# Shaping a nanobody to a BON domain

The surface this nanobody covers has a helical face, a row of strands beside it, and a loop carrying a tryptophan. It belongs to a BON domain-containing protein from Actinoplanes. The structures are generated by a model, and every outcome is a prediction from scoring them, with nothing measured.

Target sequence: MHPIRGSDDGGQDADFDVTAWVAGLNADDRLADLAAEELSSDPRIRGSRLEISVQNGVVILQGELESEDAREAARRRAWSLPGIRDVCDVVITPMSGV

Starting nanobody: QVQLVESGGGLVQAGGSLRLSCAASGRTDSIYPMGWFRQAQGKEREFVATIYVILGTTYYTNSVKGRFTISRDDATNTVYLQMNSLKPEDTAIYYCAARGNYVIDGDEVRPQVDYWGQGTQVTVSS

The predicted pose of the binder on its target:
Amino acid sequence: MHPIRGSDDGGQDADFDVTAWVAGLNADDRLADLAAEELSSDPRIRGSRLEISVQNGVVILQGELESEDAREAARRRAWSLPGIRDVCDVVITPMSGV
Amino acid sequence: QVQLVESGGGLVQAGGSLRLSCAASGRTDSIYPMGWFRQAQGKEREFVATIYVILGTTYYTNSVKGRFTISRDDATNTVYLQMNSLKPEDTAIYYCAARGNYVIDGDEVRPQVDYWGQGTQVTVSS
């Protein structure tokens, strides 16, 4: 595998960090990174599609998970993150009416 | 994928007003912030305003507070920037932006992706 020089040193993402989405809220970007890492480590979640965003310390979970157990696991892991203020869980599951 | 199209730019005298529009299309049912950035000639792109959809929270750079208002029309997936009391230093290309969510899809994790419009020129003459 030939390393791509610009991609390897991370220089290609400088445009976004210049204008961080609300410069005083870089904590939201870090929390989003942590949430993605934490949630992707759980096998109950990896079998599905989950979208993650963070707004003012609130972790927003959206998408479809395979079960209510997976949904609860995602919520619990999100609540464990450092600096979290709240979890907004808008995940749907098959048979959620059962 | 999200596509962003700006409109409403133009030439206006100092003290005047303009309203910029940013229409979002494609997969617009995702929850993410949308906002405005601007770039004056010879300068780096700078943050202007953002709106967070679920919370409705808005943020502004200090130089536009009290003069600019960001808002969103959920029915048309359009974000607006109402610019009042315009000054020559507001002259810039204004870009609409949206930040896509992190996606966990099976075993893959896709990072947040930013979407940018083509930009619309705002020129404020003295």

Residues are numbered sequentially along each chain, without an antibody numbering scheme. Each round makes one or more swaps in the nanobody and compares the result with the running best.

## The helical face and the CDR3 loop

Q: What do G35S in CDR1, Y59H in CDR2 and Y102I in CDR3 do together?

A: The prediction is about level, so the starting design stays. I102 keeps the backbone hydrogen bond to the target's I52 and still meets its A32 and A36, but cannot replace tyrosine's hydrogen bond to its D33. H59 trades the target's L25 for F16 and W21, while S35 makes no lasting contact. The binder resettles, and its P33 and R99 lose the target's W21. Gains and losses may cancel.

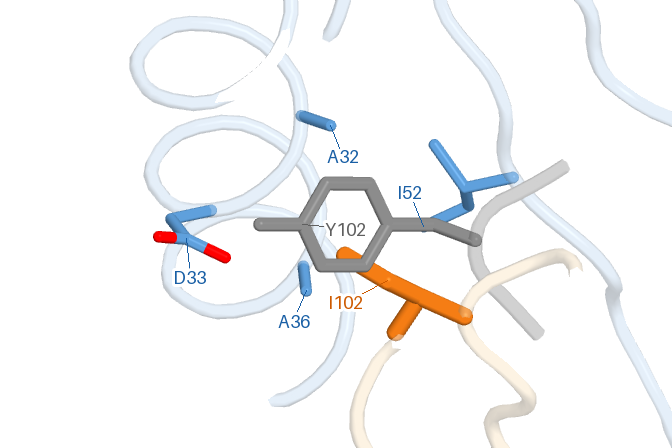
Y102I beside the target's A32, D33, A36 and I52, with the old side chain gray, the new one orange and target residues blue. These views use one predicted model apiece and draw its polar contacts as dashes; the description keeps to bonds found in a majority of the models.

Q: How about P33D in CDR1 with Y102F?

A: The pair comes out behind in the prediction and is dropped. The model finds no convincing placement, so only the old contacts offer clues. Phenylalanine lacks the hydroxyl that could bond to the target's D33, and aspartate puts a charge where proline lay against the target's W21. Either could hurt.

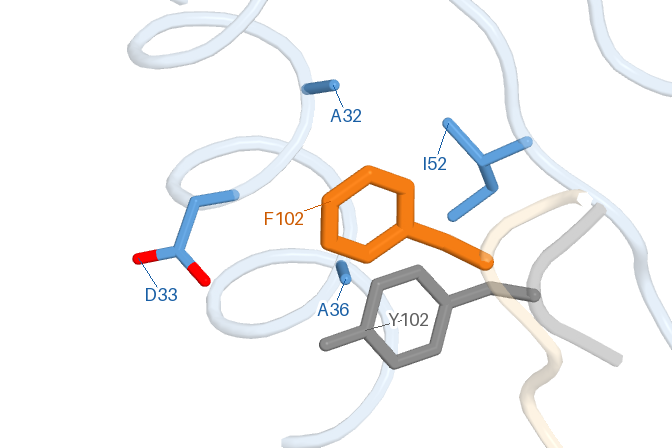
Y102F with the target's A32, D33, A36 and I52.

Q: What follows from V109Y and R110E, both in CDR3?

A: This design also falls behind and is set aside. V109 only grazed the target's S40, and R110 sat near its like-charged R49. Reversing that charge looks sensible, but the complex becomes too uncertain to read, and the bulky tyrosine's effect cannot be separated from the glutamate's.

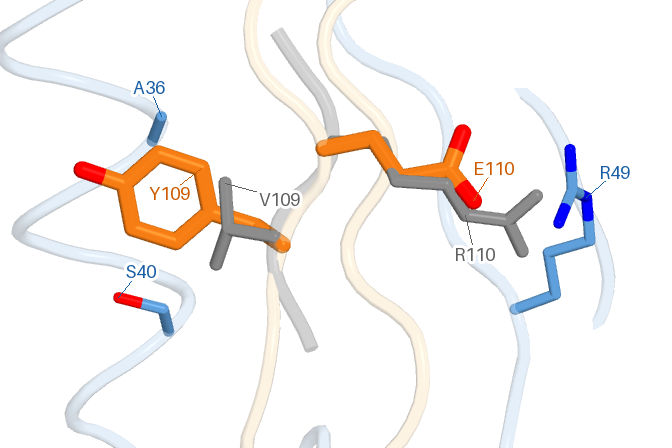
V109Y and R110E near the target's A36, S40 and R49.

## CDR2 and the target's strands

Q: Where do Y52D in CDR2 and V103I in CDR3 take the design?

A: It comes out ahead in the prediction and becomes the running best. D52 still lies against the target's Q55, and the larger I103 reaches its E51 as well as R49. In an adjusted pose, the binder's I51 backbone hydrogen-bonds to the target's Q55, N101 bonds to the target's S53, and framework F47 meets the target's W21, although the binder's L55 loses Q55. A smaller residue at 52 may let CDR2 settle closer, but neither swap is tested alone.

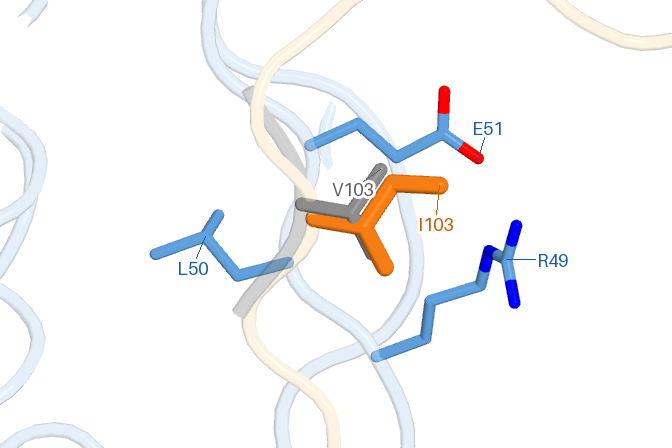
V103I with the target's R49, L50 and E51, the old binder overlaid on the new pose.

Q: And D52F, paired with R110L?

A: The variant trails the running best and is not kept. F52 touches the target's L25 as well as Q55, but the binder moves and its I51 loses the backbone hydrogen bond to Q55. L110 removes the like-charge pairing with the target's R49 and gains no contact. The ring may cost more in CDR2 positioning than it earns in packing.

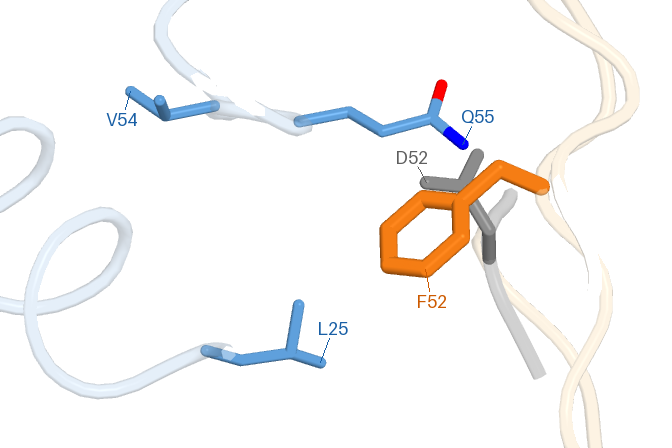
D52F among the target's L25, V54 and Q55.

Q: What comes of G35L in CDR1 and A97M in CDR3?

A: The prediction hardly moves, and neither swap is retained. Both original residues only brushed the target's W21. L35 now reaches the target's L25, M97 finds no regular partner, and a repositioning lets the binder's Q112 hydrogen-bond to the target's D29. Extra contacts need not add up to a predicted gain.

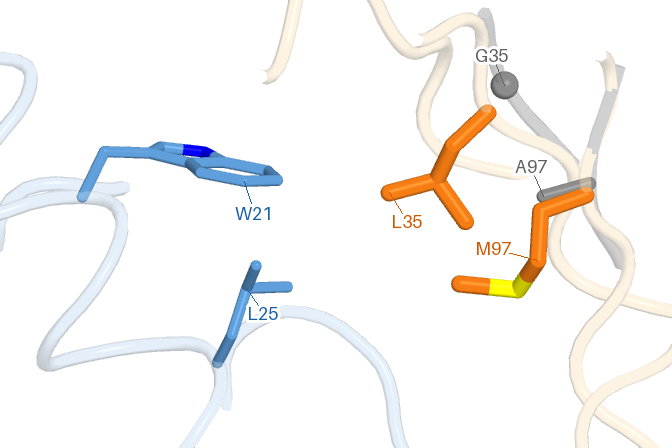
G35L and A97M near the target's W21 and L25, the old binder overlaid on the new pose.

Q: How do R27N in CDR1 and N101R in CDR3 fare?

A: They finish far behind and are discarded. R27 had a salt bridge to the target's E51, and N101 hydrogen-bonded to its E51 and S53. No reliable complex emerges. A long arginine may not fit where a compact amide bonded to the strand, though R27N could contribute too.

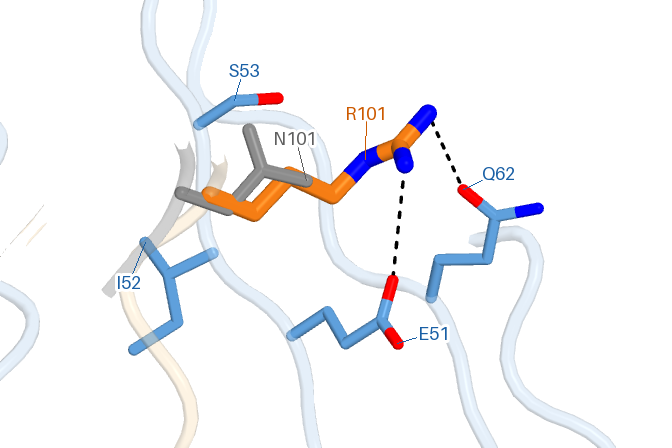
N101R with the target's E51, I52, S53 and Q62.

Q: What about R27Y with I54V in CDR2?

A: This pair moves ahead in the prediction, and both swaps carry forward. Y27 makes no consistent contact, giving up the salt bridge to the target's E51 but also the repulsion from its R49. V54 keeps isoleucine's nonpolar contacts with the target's I60 and C88, and the binder reseats with its P33 against the target's Q55. The credit cannot be split, but the R27 salt bridge appears dispensable.

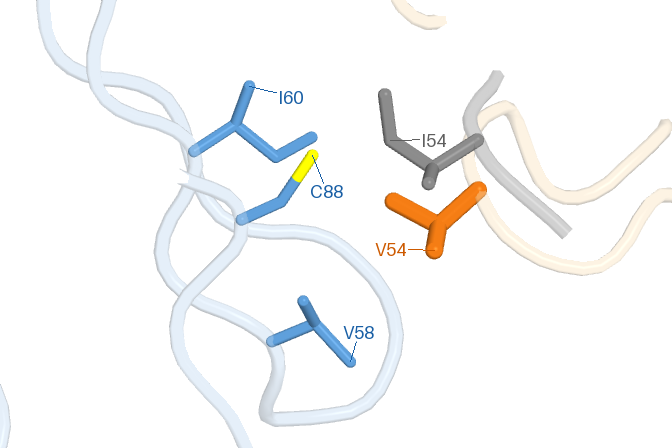
I54V beside the target's V58, I60 and C88.

Q: What is the effect of I31S in CDR1 and V54F?

A: The design slips behind, leaving the running best in place. The backbone of I31 hydrogen-bonded to the target's Q62, which S31 merely skims. F54 meets the same target residues as valine, I60 and C88, so its bulk brings no new partner. The lost bond or a crowded fit could be responsible.

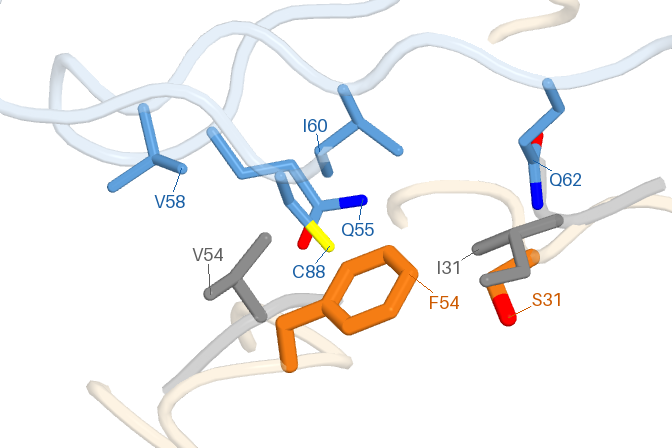
V54F and I31S with the target's Q55, V58, I60, Q62 and C88.

Q: What happens with D29E in CDR1 and the reversion I103V?

A: The two designs come out roughly even, so the running best stands. The binder's D29 was only just in reach of the target's Q62, and E29 has no stable partner. V103 covers the target's R49 and E51 just as isoleucine did, suggesting that either branched side chain serves here.

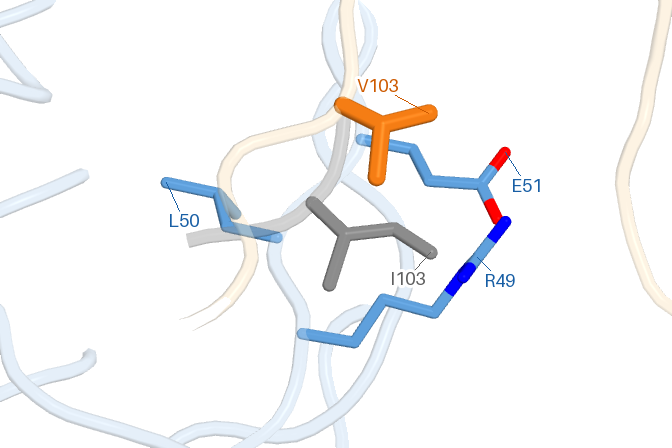
I103V against the target's R49, L50 and E51.

## CDR1, CDR2 and the surface around the target's W21

Q: How does P33E do alongside V54I?

A: It lands far behind in the prediction, and both swaps are dropped. P33 rested against the target's Q55, and V54 against its I60 and C88; the variant cannot be placed with confidence. Isoleucine worked at 54 in earlier designs, so suspicion leans toward the glutamate, which may be repelled by the target's D28 and D29.

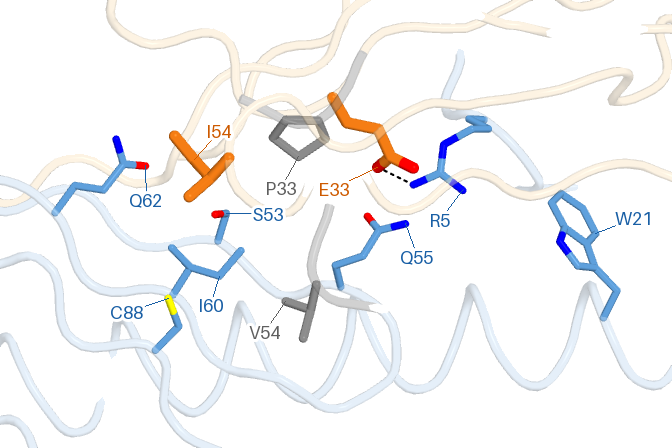
P33E and V54I with target residues including W21, Q55, I60 and C88.

Q: What do P33R and the CDR3 swaps E108K and V113K bring?

A: The trio comes out ahead and becomes the running best. R33 gives up proline's contact with the target's Q55, lies against its W21 and forms a salt bridge with its D29. Arginine suits such a spot, since its flat, charged tip can pair with both rings and acids. As the binder realigns, S30 bonds to the target's R49 and Y32 settles against the target's S53 and Q55, while backbone bonds from the binder's I31 and V53 disappear. Positions 108 and 113 lack steady partners before and after, so R33 is the likeliest contributor, though the lysines' added charge could matter.

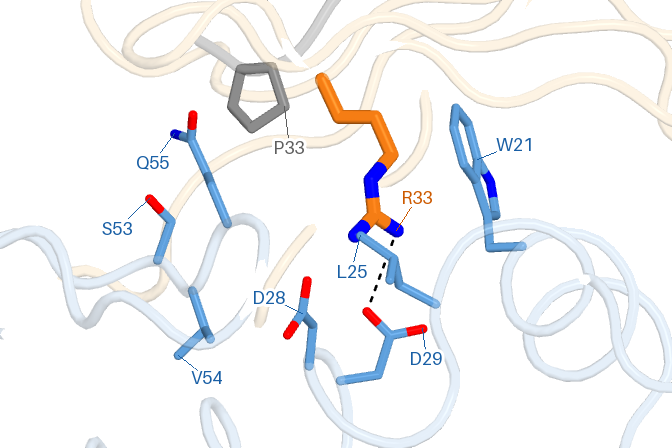
P33R with target residues including W21, L25, D28, D29 and Q55.

Q: What results from D52K together with D114Y in CDR3?

A: The design drops far behind and is rejected. D52 sat against the target's Q55, while D114 lightly touched its W21. Both replacements are larger and remove a negative charge, but without a trustworthy pose this round cannot say which matters.

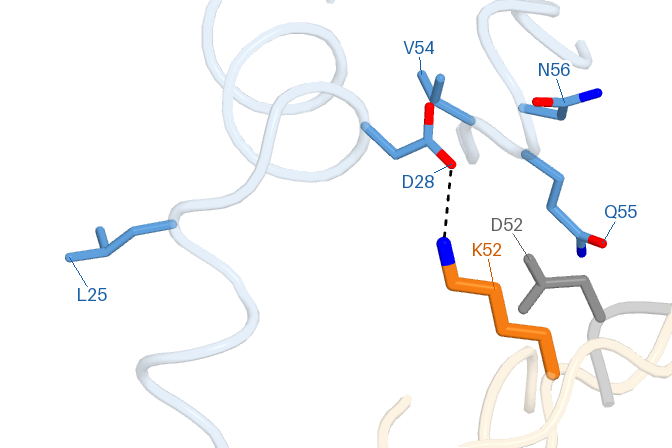
D52K with the target's L25, D28, V54, Q55 and N56.

Q: And if R33E accompanies D52Y?

A: The prediction puts it far behind, so the running best holds. E33 loses the salt bridge to the target's D29 and scarcely reaches its W21, while Y52 still meets its Q55. The binder shifts and gains contacts, including a salt bridge from D107 to the target's R46, but loses hydrogen bonds from S30 and the V54 backbone. An acid facing an acidic patch is a plausible cause, as is the returning ring.

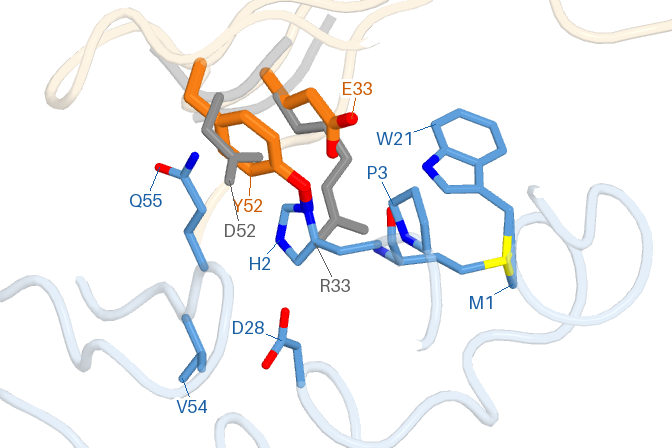
R33E and D52Y with target residues including W21, D28, V54 and Q55.

Q: What does D114M do alone?

A: It comes out about level and is not adopted. A glancing contact with the target's W21 becomes one with its F16, and the binder's R33 switches its salt bridge from the target's D29 to D28. Position 114 seems peripheral, and either acid may satisfy the arginine.

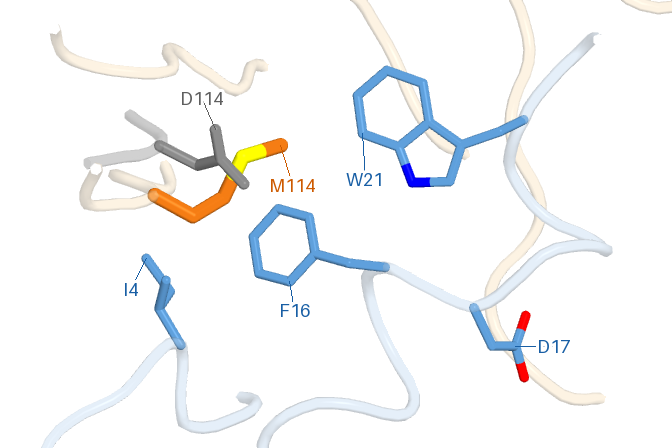
D114M near the target's I4, F16, D17 and W21.

Q: How does R33K compare?

A: This single swap falls far behind in the prediction, and arginine stays. K33 loses both the packing with the target's W21 and the salt bridge to its D29, only brushing its L25. The binder's V54 also loses its backbone bond to the target's Q55. Positive charge alone is apparently not enough: arginine's reach and flat tip seem to matter.

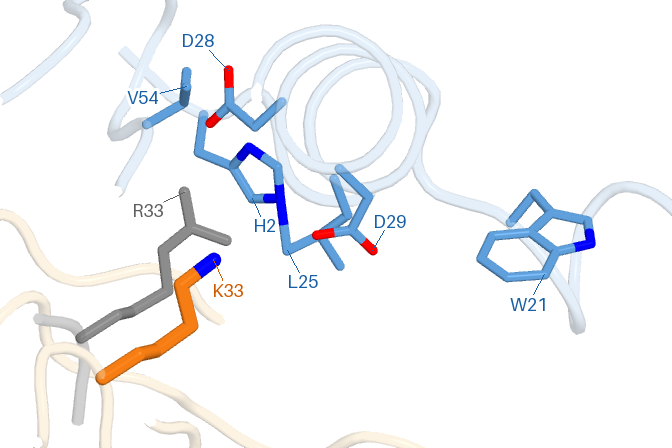
R33K with target residues including W21, L25, D28 and D29.

## The three loops along the strand face

Q: What about R33L with I104V in CDR3?

A: They end up far behind, and neither is kept. The model gives no dependable arrangement. Leucine cannot make arginine's salt bridge, and valine may underfill the spot where I104 nestled among the target's L39, S40, L50 and I52. Since changing R33 alone can be so costly, this says little about valine.

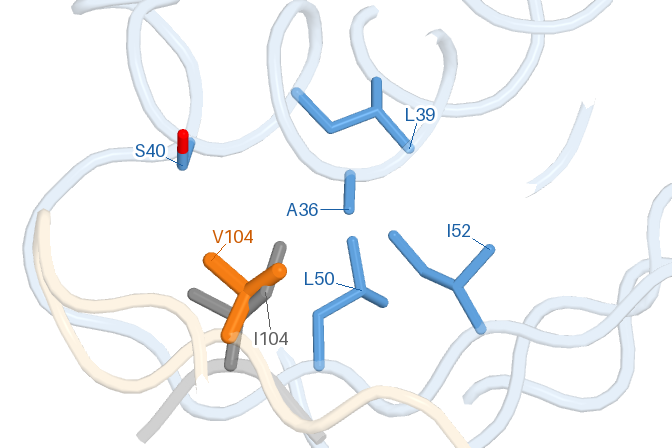
I104V among the target's A36, L39, S40, L50 and I52.

Q: How does D52K fare by itself?

A: It comes out far behind and is discarded, so this swap can do the damage without D114Y. Aspartate lay against the target's Q55, whereas the lysine variant has no credible placement. The target's nearby D28 might seem to invite a positive charge, but length, or repulsion from the binder's own R33, may outweigh that.

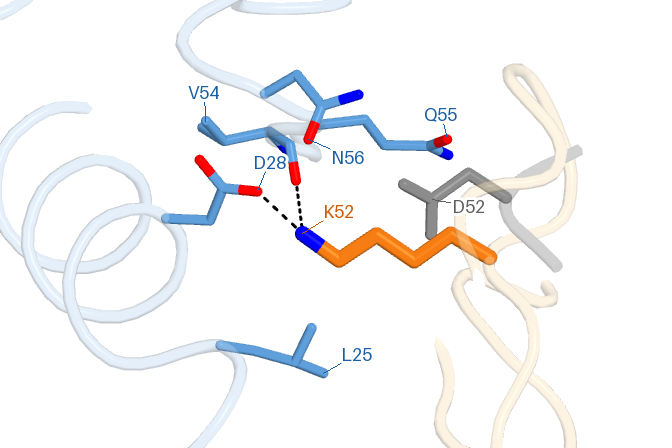
D52K beside the target's L25, D28, V54, Q55 and N56.

Q: What does Y32F in CDR1 change?

A: The design comes out ahead in the prediction and takes over as the running best. F32 rests against the target's S53 and Q55, just as tyrosine did, so the contacts do not explain the gain. Perhaps the hydroxyl was partly buried without a good partner.

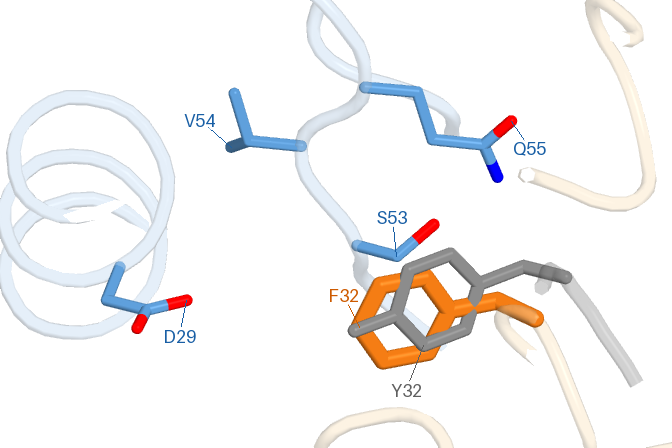
Y32F with the target's D29, S53, V54 and Q55.

## What this target wants from a binder

The best design overall carries R27Y, Y32F, P33R, Y52D, I54V, V103I, E108K and V113K. It comes out far ahead of the start in the prediction, with a confidently modelled interface.

Final nanobody: QVQLVESGGGLVQAGGSLRLSCAASGYTDSIFRMGWFRQAQGKEREFVATIDVVLGTTYYTNSVKGRFTISRDDATNTVYLQMNSLKPEDTAIYYCAARGNYIIDGDKVRPQKDYWGQGTQVTVSS

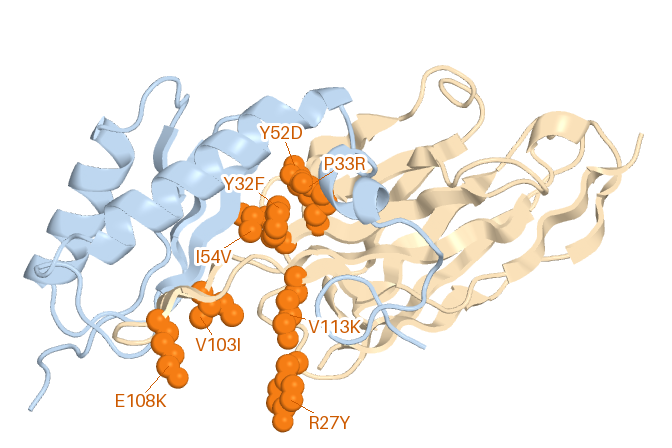
The final complex, with the target pale blue, the binder pale orange and side chains that differ from the start as orange spheres.

In CDR1, the predictions favor arginine at 33, between the target's W21 and D29, and phenylalanine at 32, against its S53 and Q55. The binder's F37, F47 and R99 help enclose W21. In CDR2, they favor a short aspartate at 52 and a small branched residue at 54, with the backbone at 54 and 55 hydrogen-bonding to the target's Q55.

In CDR3, the favored design keeps N101 for hydrogen bonds to the target's strands, Y102 against its helix, a branched side chain at 103, and I104 beside its L39 and L50. Positions 102 and 104 also pair with the target's backbone. These CDR3 preferences are less certain, because none is tested alone.

The clearest swaps to avoid are lysine at 33 or 52. Designs with acids or leucine at 33, rings at 52 or 54, or arginine at 101 also trail in the predictions, though always alongside another swap.